Client: A phenylalanine ring sits on a strand at this site on lactate racemase from Eubacteriales, among aliphatic side chains and polar loops.

The target, possibly one domain of the enzyme, is: MRHNVYFSIIPKKPADIAISTNGGYPLDQNMYQSVKGMTAAEAACKNGGIIIMVSNCGDGHGGEGFYQALKNCESPQSLMDEILKIPQDETKPDQWEYQIQSRILMHHKVIYVMCEEYRAMAEEMGFETASDVNEALKRALDETGSGAHIAVIPDGVSVMVEKNQCGESQEF

The starting minibinder is: RRREIMREIRRRLRAFVRSDDPLEALTILVLAAPYFSQNAGLLSPAQRARVVRMMERAVERYFRRAAQ

This is the structural model for those sequences.
Amino acid sequence: MRHNVYFSIIPKKPADIAISTNGGYPLDQNMYQSVKGMTAAEAACKNGGIIIMVSNCGDGHGGEGFYQALKNCESPQSLMDEILKIPQDETKPDQWEYQIQSRILMHHKVIYVMCEEYRAMAEEMGFETASDVNEALKRALDETGSGAHIAVIPDGVSVMVEKNQCGESQEF
Amino acid sequence: RRREIMREIRRRLRAFVRSDDPLEALTILVLAAPYFSQNAGLLSPAQRARVVRMMERAVERYFRRAAQ
Repeated sequence: MRHNVYFSIIPKKPADIAISTNGGYPLDQNMYQSVKGMTAAEAACKNGGIIIMVSNCGDGHGGEGFYQALKNCESPQSLMDEILKIPQDETKPDQWEYQIQSRILMHHKVIYVMCEEYRAMAEEMGFETASDVNEALKRALDETGSGAHIAVIPDGVSVMVEKNQCGESQEF
Repeated sequence: RRREIMREIRRRLRAFVRSDDPLEALTILVLAAPYFSQNAGLLSPAQRARVVRMMERAVERYFRRAAQ
């Protein structure tokens, strides 16, 4: 593999690969809480790009409604289509979380680097998984090819990347 | 305890800058981020900002060395 890549901590332009972590206490890590750190990667990553989420998720999915919605949908797009039919005052349990997650999955492949116990579960929810950062990075670079720009988000909960809002037509 | 966290972050970033293999280097940098994130609550806002700047400078140093 040719190895022309560039890393940045605070990217000036959308990245091909964005790597984030979840802030907070390690014993409380789960996929529900990891969505917050993933939004920082989403903001840094171009549509069609790859997000690598480094979060052990030792407590599993973190939200039954979140898990069931993602597991049972035909696609992130179909889940979003169903969400958009729900009146604002009838929002379902965990809906804000799986709404954000489906938006990310509509536009990005997500590779979770996480504990072995929950990888099969994450794959049911529409994620790819990897055992370590090297495996995830190698896979992402193989798919992206030469000239990849890689954004590394040190604390996806606390660090703001330049705004990239879903549905906005003029930014980034 | 805060001094221990800052010392460990610096140690990891030095290893990153000195790495000869780009995948190894990126792995080291990425793993320093979860360590920082796990301990960020024990750091002041100023210390957290300093860590981000340290990481930015480490990336700059890595690419300067790699260009030689």

Consultant: Every structure and outcome here is computed, not measured in an assay. The starting binder, our first working design, has no reliably predicted placement on the target.

Client: Is the binder variant p.Leu26Asp + p.Ser37Ala worth pursuing for binding?

Consultant: No, it is predicted to bind worse. The second helix gains a charge and loses a hydroxyl, but neither design docks convincingly, so contacts cannot explain why.

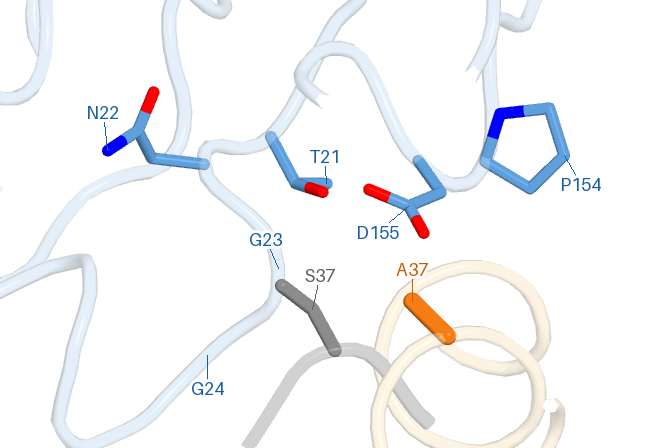
Binder p.Ser37Ala near target Thr21, Gly23 and Asp155, with the old side chain gray, the new one orange and target residues blue. In every panel, a dashed line is a polar contact in that particular model; the text counts only contacts that most of the models share.

Client: Rate p.Arg1Met + p.Pro34Gly as positive, negative or null for affinity.

Consultant: Strongly positive in the prediction, and this becomes the working design. The binder now has a defined placement, with Met1 making no lasting contact and Gly34 grazing target Thr21. Removing proline may relax the second helix, though neither replacement is tested alone.

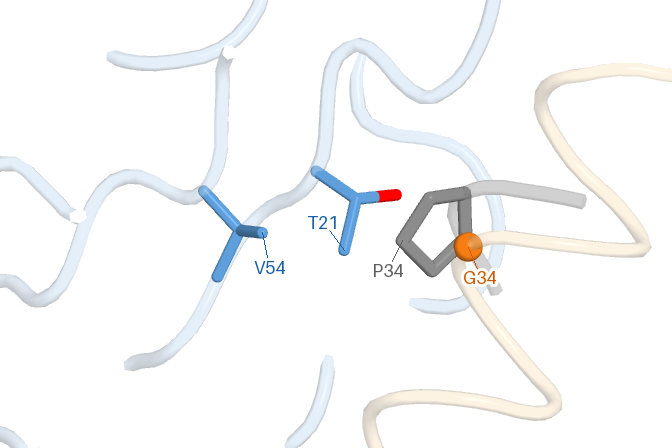
Binder p.Pro34Gly with target Thr21 and Val54.

Client: How does p.Ser19Asp + p.Pro22Arg stack up against the working design?

Consultant: Far behind it in predicted binding. Loop residue Ser19 has no steady partner, and Pro22, early in the second helix, brushes target Val5. With both replaced, the docking becomes uncertain. Either new charge, or losing proline's rigidity, could be responsible.

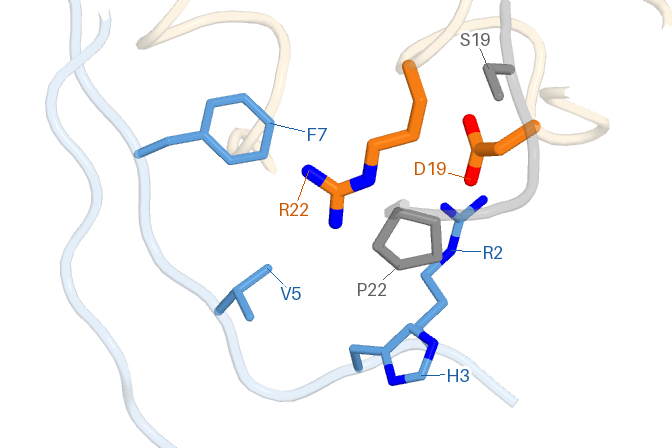
Binder p.Ser19Asp + p.Pro22Arg laid onto the earlier design's pose, near target Arg2, His3, Val5 and Phe7.

Client: Is p.Thr27Leu + p.Phe63Val worth pursuing?

Consultant: No, binding is predicted to be much worse. Thr27 rests on target Val133 and hydrogen-bonds to Asn134, while Phe63, in the third helix, lies against target Tyr6 and Phe7. The variant has no dependable placement. Leucine cannot make threonine's hydrogen bond, a plausible cost, though valine may contribute.

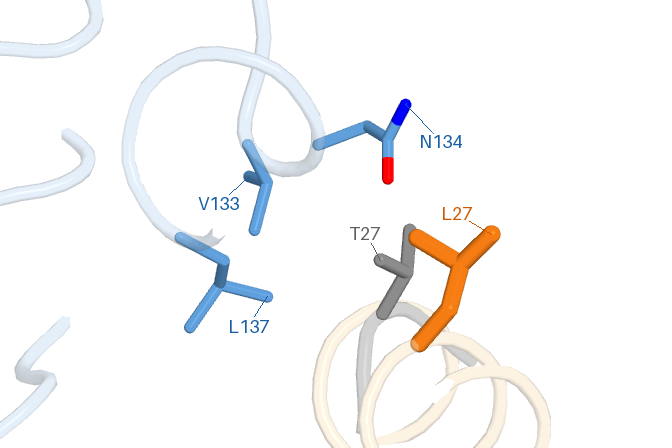
Binder p.Thr27Leu with target Val133, Asn134 and Leu137.

Client: How would you rate p.Ser37Leu for affinity?

Consultant: Strongly negative, by prediction. Ser37 hydrogen-bonds to the backbone of target Gly23. Leucine instead presses against target Thr21, Pro154 and Asp155, and binder Phe63 picks up target Val5. A bulky, greasy group probably suits this largely polar corner poorly.

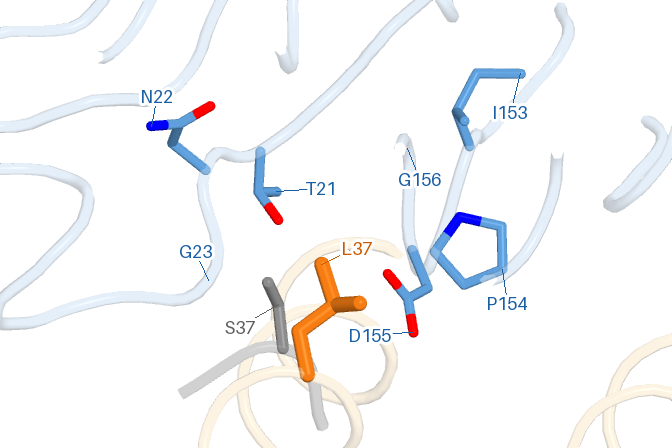
Binder p.Ser37Leu with target Thr21, Gly23, Pro154 and Asp155.

Client: How does p.Val52Pro + p.Tyr62Gln compare?

Consultant: Far behind in modelled binding. Val52 packs against target Pro154, whereas proline only skims Pro154 and Phe7. Gln62 loses tyrosine's contact with Phe7. Binder Met55 gains Phe7, but it and Val59 both leave target Ile9. Proline may distort the third helix, and the missing ring may also matter.

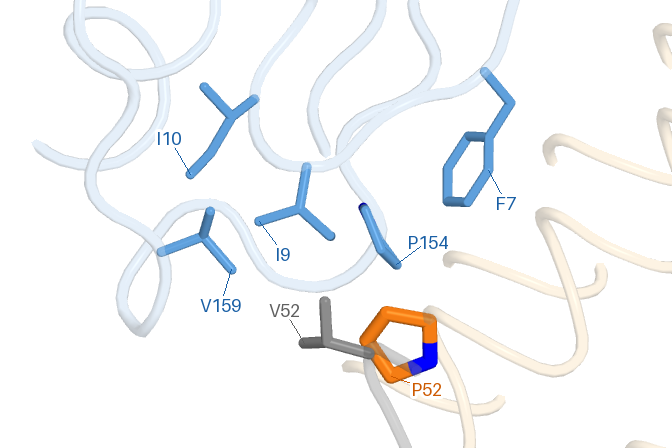
Binder p.Val52Pro with target Phe7, Ile9 and Pro154.

Client: Is p.Phe63Asn worth pursuing?

Consultant: Yes, it is predicted to bind better and becomes the working design. Phenylalanine's packing on target Tyr6 and Phe7 gives way to light contact with those two and Val5. Binder Thr27 also loses its packing on target Val133, and Ser37 its bond to Gly23. These losses don't explain the gain, but a small amide may suit a strand's exposed backbone.

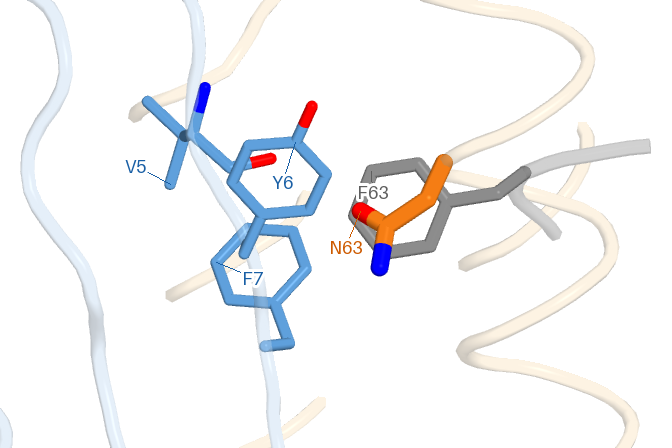
Binder p.Phe63Asn with target Val5, Tyr6 and Phe7.

Client: Positive, negative or null for p.Asn63Met?

Consultant: Strongly negative for predicted affinity. Methionine settles on target Tyr6, where asparagine touches lightly, and the second helix changes partners. Binder Ser37 switches its hydrogen bond from target Thr21 to Asp155, and Gln38 meets Gly23. Binder Thr27 loses its bond to target Asn134, and Leu31 its packing on Val133. Like phenylalanine, methionine may be too large and nonpolar here.

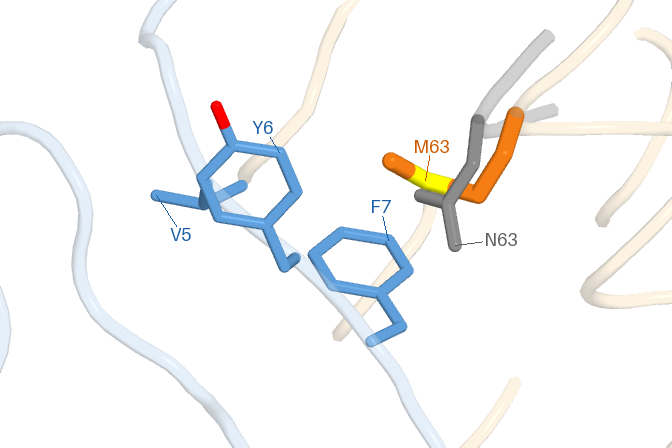
Binder p.Asn63Met with target Val5, Tyr6 and Phe7.

Client: How does p.Leu26Gly stack up?

Consultant: Ahead in predicted binding, so it joins the working design. Leucine lies against target Phe7, Leu137 and Ile150, while glycine just grazes the first two. Binder Ala25 now packs on Phe7, although Ala33 loses target Pro154 and Ser37 its bond to Thr21. Removing the side chain perhaps lets the second helix sit closer to the ring.

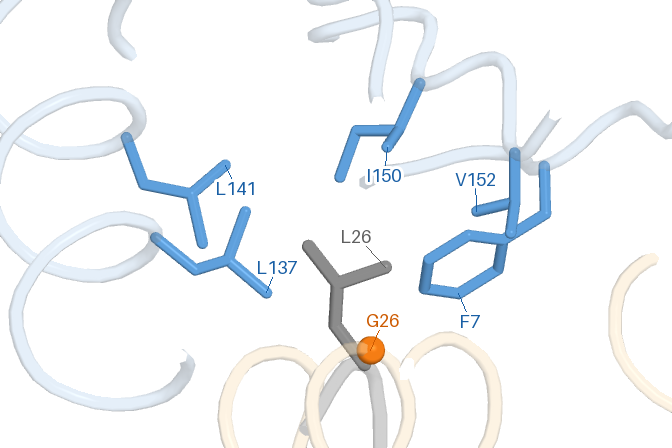
Binder p.Leu26Gly with target Phe7, Leu137 and Ile150.

Client: Is p.Phe16Leu worth pursuing?

Consultant: Not for binding, which is predicted to stay about the same. Phe16 reaches target Phe7 from the first helix. Leucine loses that contact, while binder Leu29 gains target Ile9. This ring pairing seems dispensable.

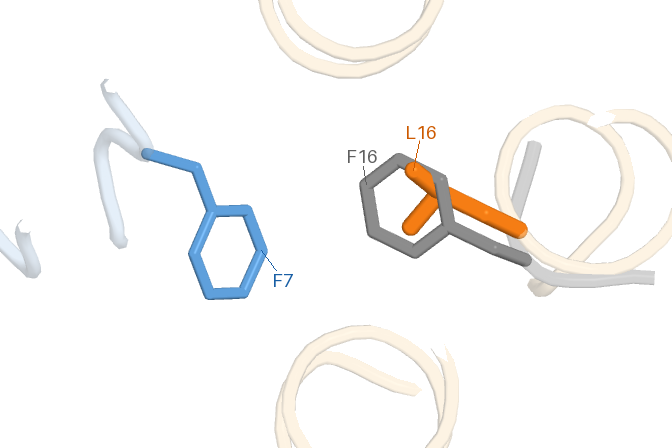
Binder p.Phe16Leu with target Phe7.

Client: Rate p.Ala33Leu + p.Glu56Tyr for affinity.

Consultant: Strongly negative, as modelled. Ala33 lightly touches target Thr21 and Val152, and leucine packs against Val152. Glu56 lies on target Ile9, but tyrosine only brushes Gln170. Binder Phe36 loses target Pro154 as Val52 gains Phe172. Either larger side chain might push the helices out of position.

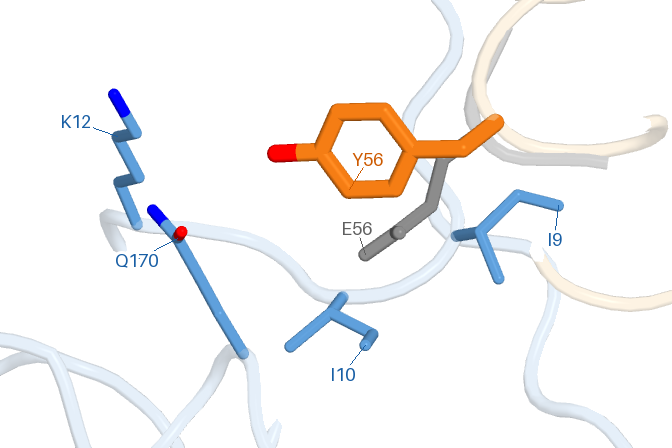
Binder p.Glu56Tyr with target Ile9, Lys12 and Gln170.

Client: Where does p.Val52Ile stand against the working design?

Consultant: Roughly level in predicted binding, so valine stays. Val52 now only skims target Ile10 and Val157. Isoleucine reaches Pro154, and binder Leu29 gains target Ile9. Apparently either branched hydrophobic residue fits.

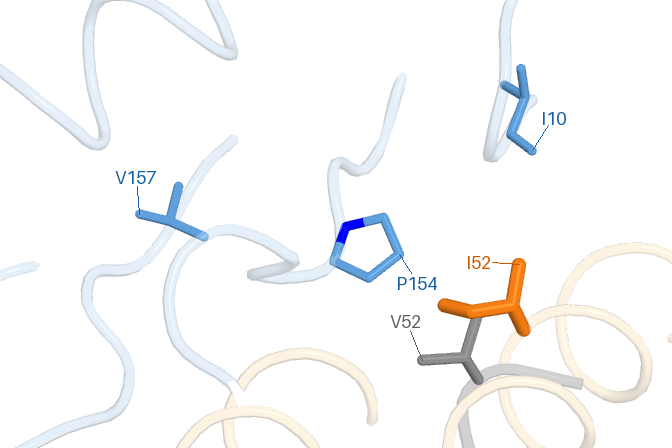
Binder p.Val52Ile with target Ile10, Pro154 and Val157.

Client: Is p.Phe16Arg + p.Val30Ile worth pursuing?

Consultant: No, it is expected to bind worse. Arg16 loses phenylalanine's contact with target Phe7, Ile30 keeps valine's partners, target Ile19, Val133 and Val152, and binder Leu29 again gains Ile9. Since Leu16 loses Phe7 harmlessly, the new charge or crowding at position 30 seems a likelier cause.

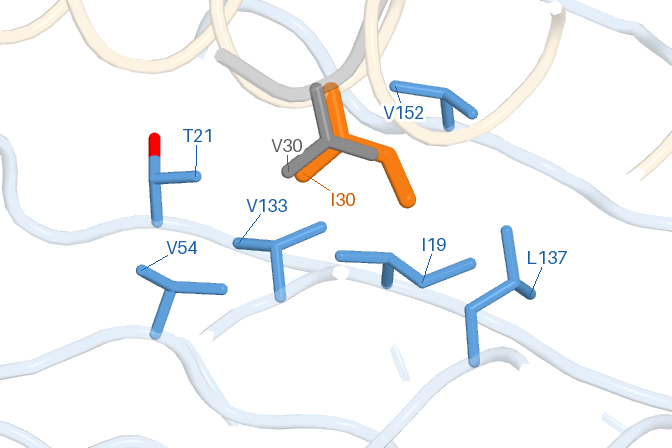
Binder p.Val30Ile with target Ile19, Val133 and Val152.

Client: What rating does p.Gln38Ser get?

Consultant: Null for predicted affinity, most likely. Glutamine, late in the second helix, brushes target Gly24, and serine brushes Gly23 and Gly24. Both are polar and look peripheral. Binder Leu29 gains target Ile9 here too.

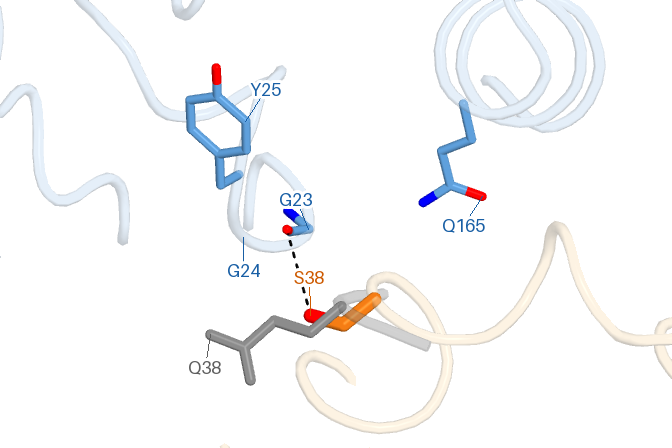
Binder p.Gln38Ser with target Gly23 and Gly24.

Client: How does p.Leu29Ile stack up?

Consultant: About level in computed binding. Both isomers nestle against target Phe7 and Val152, suggesting that this hydrophobic patch accepts either branching pattern.

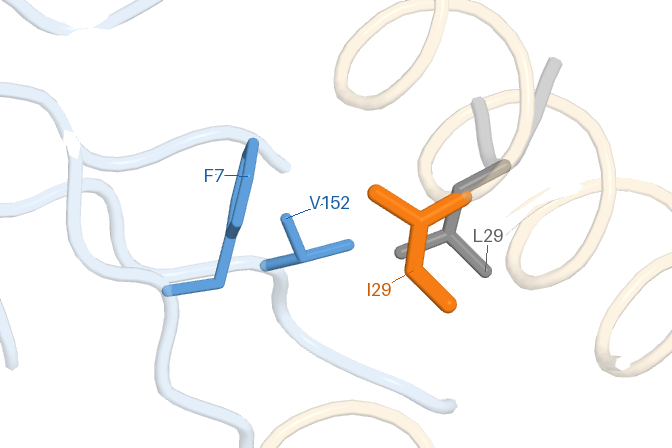
Binder p.Leu29Ile with target Phe7 and Val152.

Client: Is p.Leu23Phe worth pursuing?

Consultant: No, it is predicted to bind much worse. Leu23 fits against Asn134, Leu137 and Lys138 on a target helix. Phenylalanine trades Asn134 for Leu141, and binder Thr27 loses its hydrogen bond to Asn134. Binder Leu29 gains target Ile9 and Ala33 gains Pro154, without compensating. The ring may wedge the two helices apart.

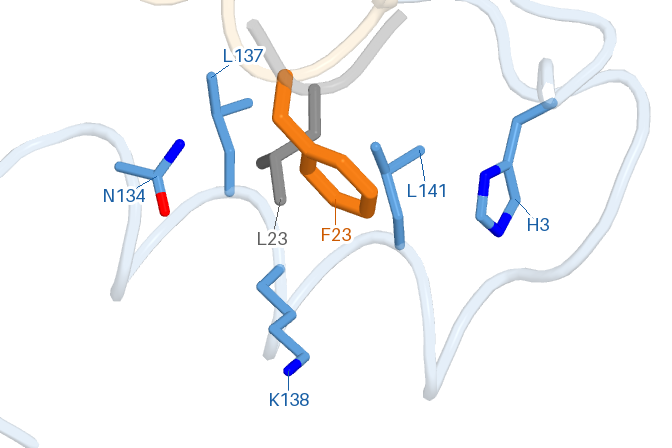
Binder p.Leu23Phe with target Asn134, Leu137, Lys138 and Leu141.

Client: Rate this round's pair, p.Asp20Gly + p.Leu31Met.

Consultant: Null, most likely, in the prediction. Loop position 20 grazes target Arg2 either way. Leu31 skims target Val133, while methionine packs against Val133 and Phe172. Binder Gln38 also meets Phe172 and hydrogen-bonds to the backbone of target Gln170, and Leu29 gains Ile9. Contacts with the target's tail seem to add little.

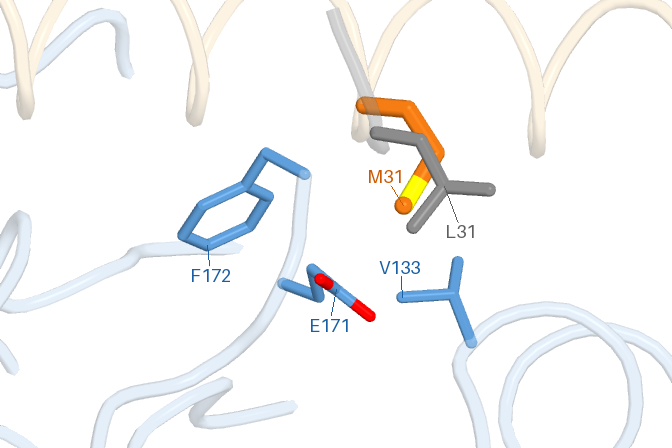
Binder p.Leu31Met with target Val133, Glu171 and Phe172.

Client: How does p.Phe16Tyr compare with the working design?

Consultant: Roughly level in predicted binding, so phenylalanine stays. Both rings lie on target Phe7. Binder Ala25 loses Phe7, while Pro22 gains target His3, Ala33 gains Pro154 and Ser37 bonds to Thr21. The added hydroxyl appears tolerated.

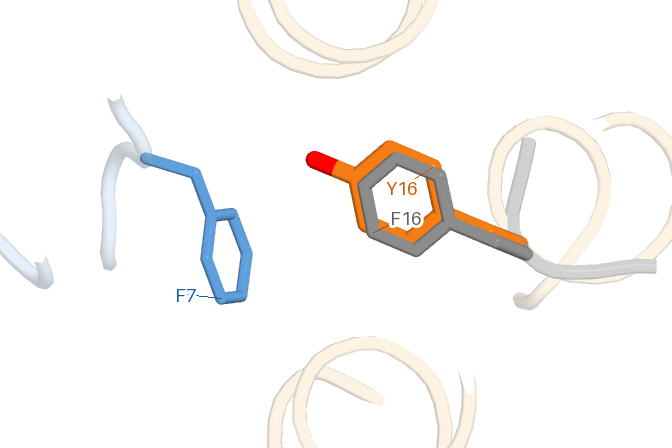
Binder p.Phe16Tyr with target Phe7.

Client: Which design comes out best?

Consultant: The one carrying p.Arg1Met + p.Leu26Gly + p.Pro34Gly + p.Phe63Asn. It is predicted to bind far better than the start, with a confidently modelled interface.

Its sequence is: MRREIMREIRRRLRAFVRSDDPLEAGTILVLAAGYFSQNAGLLSPAQRARVVRMMERAVERYNRRAAQ

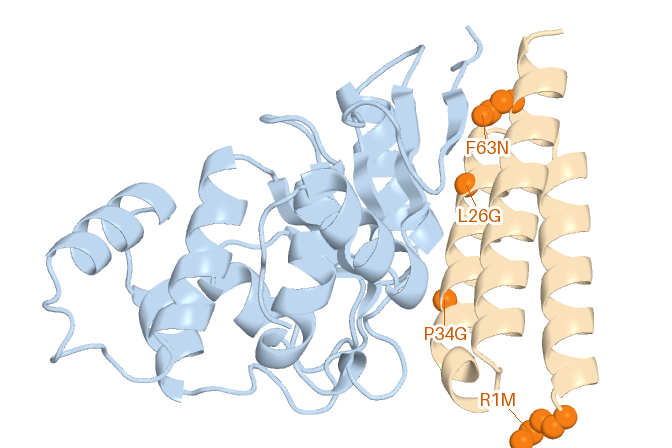
The whole final complex, with the target pale blue, the binder pale orange and side chains that differ from the start as orange spheres.

Client: What does this target want from a binder?

Consultant: The predictions favor hydrophobic cover around target Phe7, supplied by binder Ala25, Leu29, Val59, Tyr62 and the more dispensable Phe16. Binder Met55, Glu56 and Val59 cover target Ile9, Phe36 and Met55 meet Pro154, and Val30 sits among Ile19, Val133 and Val152.

Along the target helix, they favor leucine at binder position 23 and threonine at 27, hydrogen-bonded to target Asn134. At binder position 26 they prefer glycine to leucine, and at 63 a small amide: in the final model, Asn63 rests on target Tyr6 and hydrogen-bonds to the backbone of Phe7. Gly34 is favored too, though only tested alongside Met1.

Conservative replacements at binder positions 16, 29, 38 and 52 make little predicted difference. The predictions disfavor phenylalanine at 23, leucine at 37 and large nonpolar residues at 63. Paired replacements also suggest caution with new charges, added bulk at 30, 33 or 56, and proline within the third helix. Overall, they favor a close fit over simply adding contacts.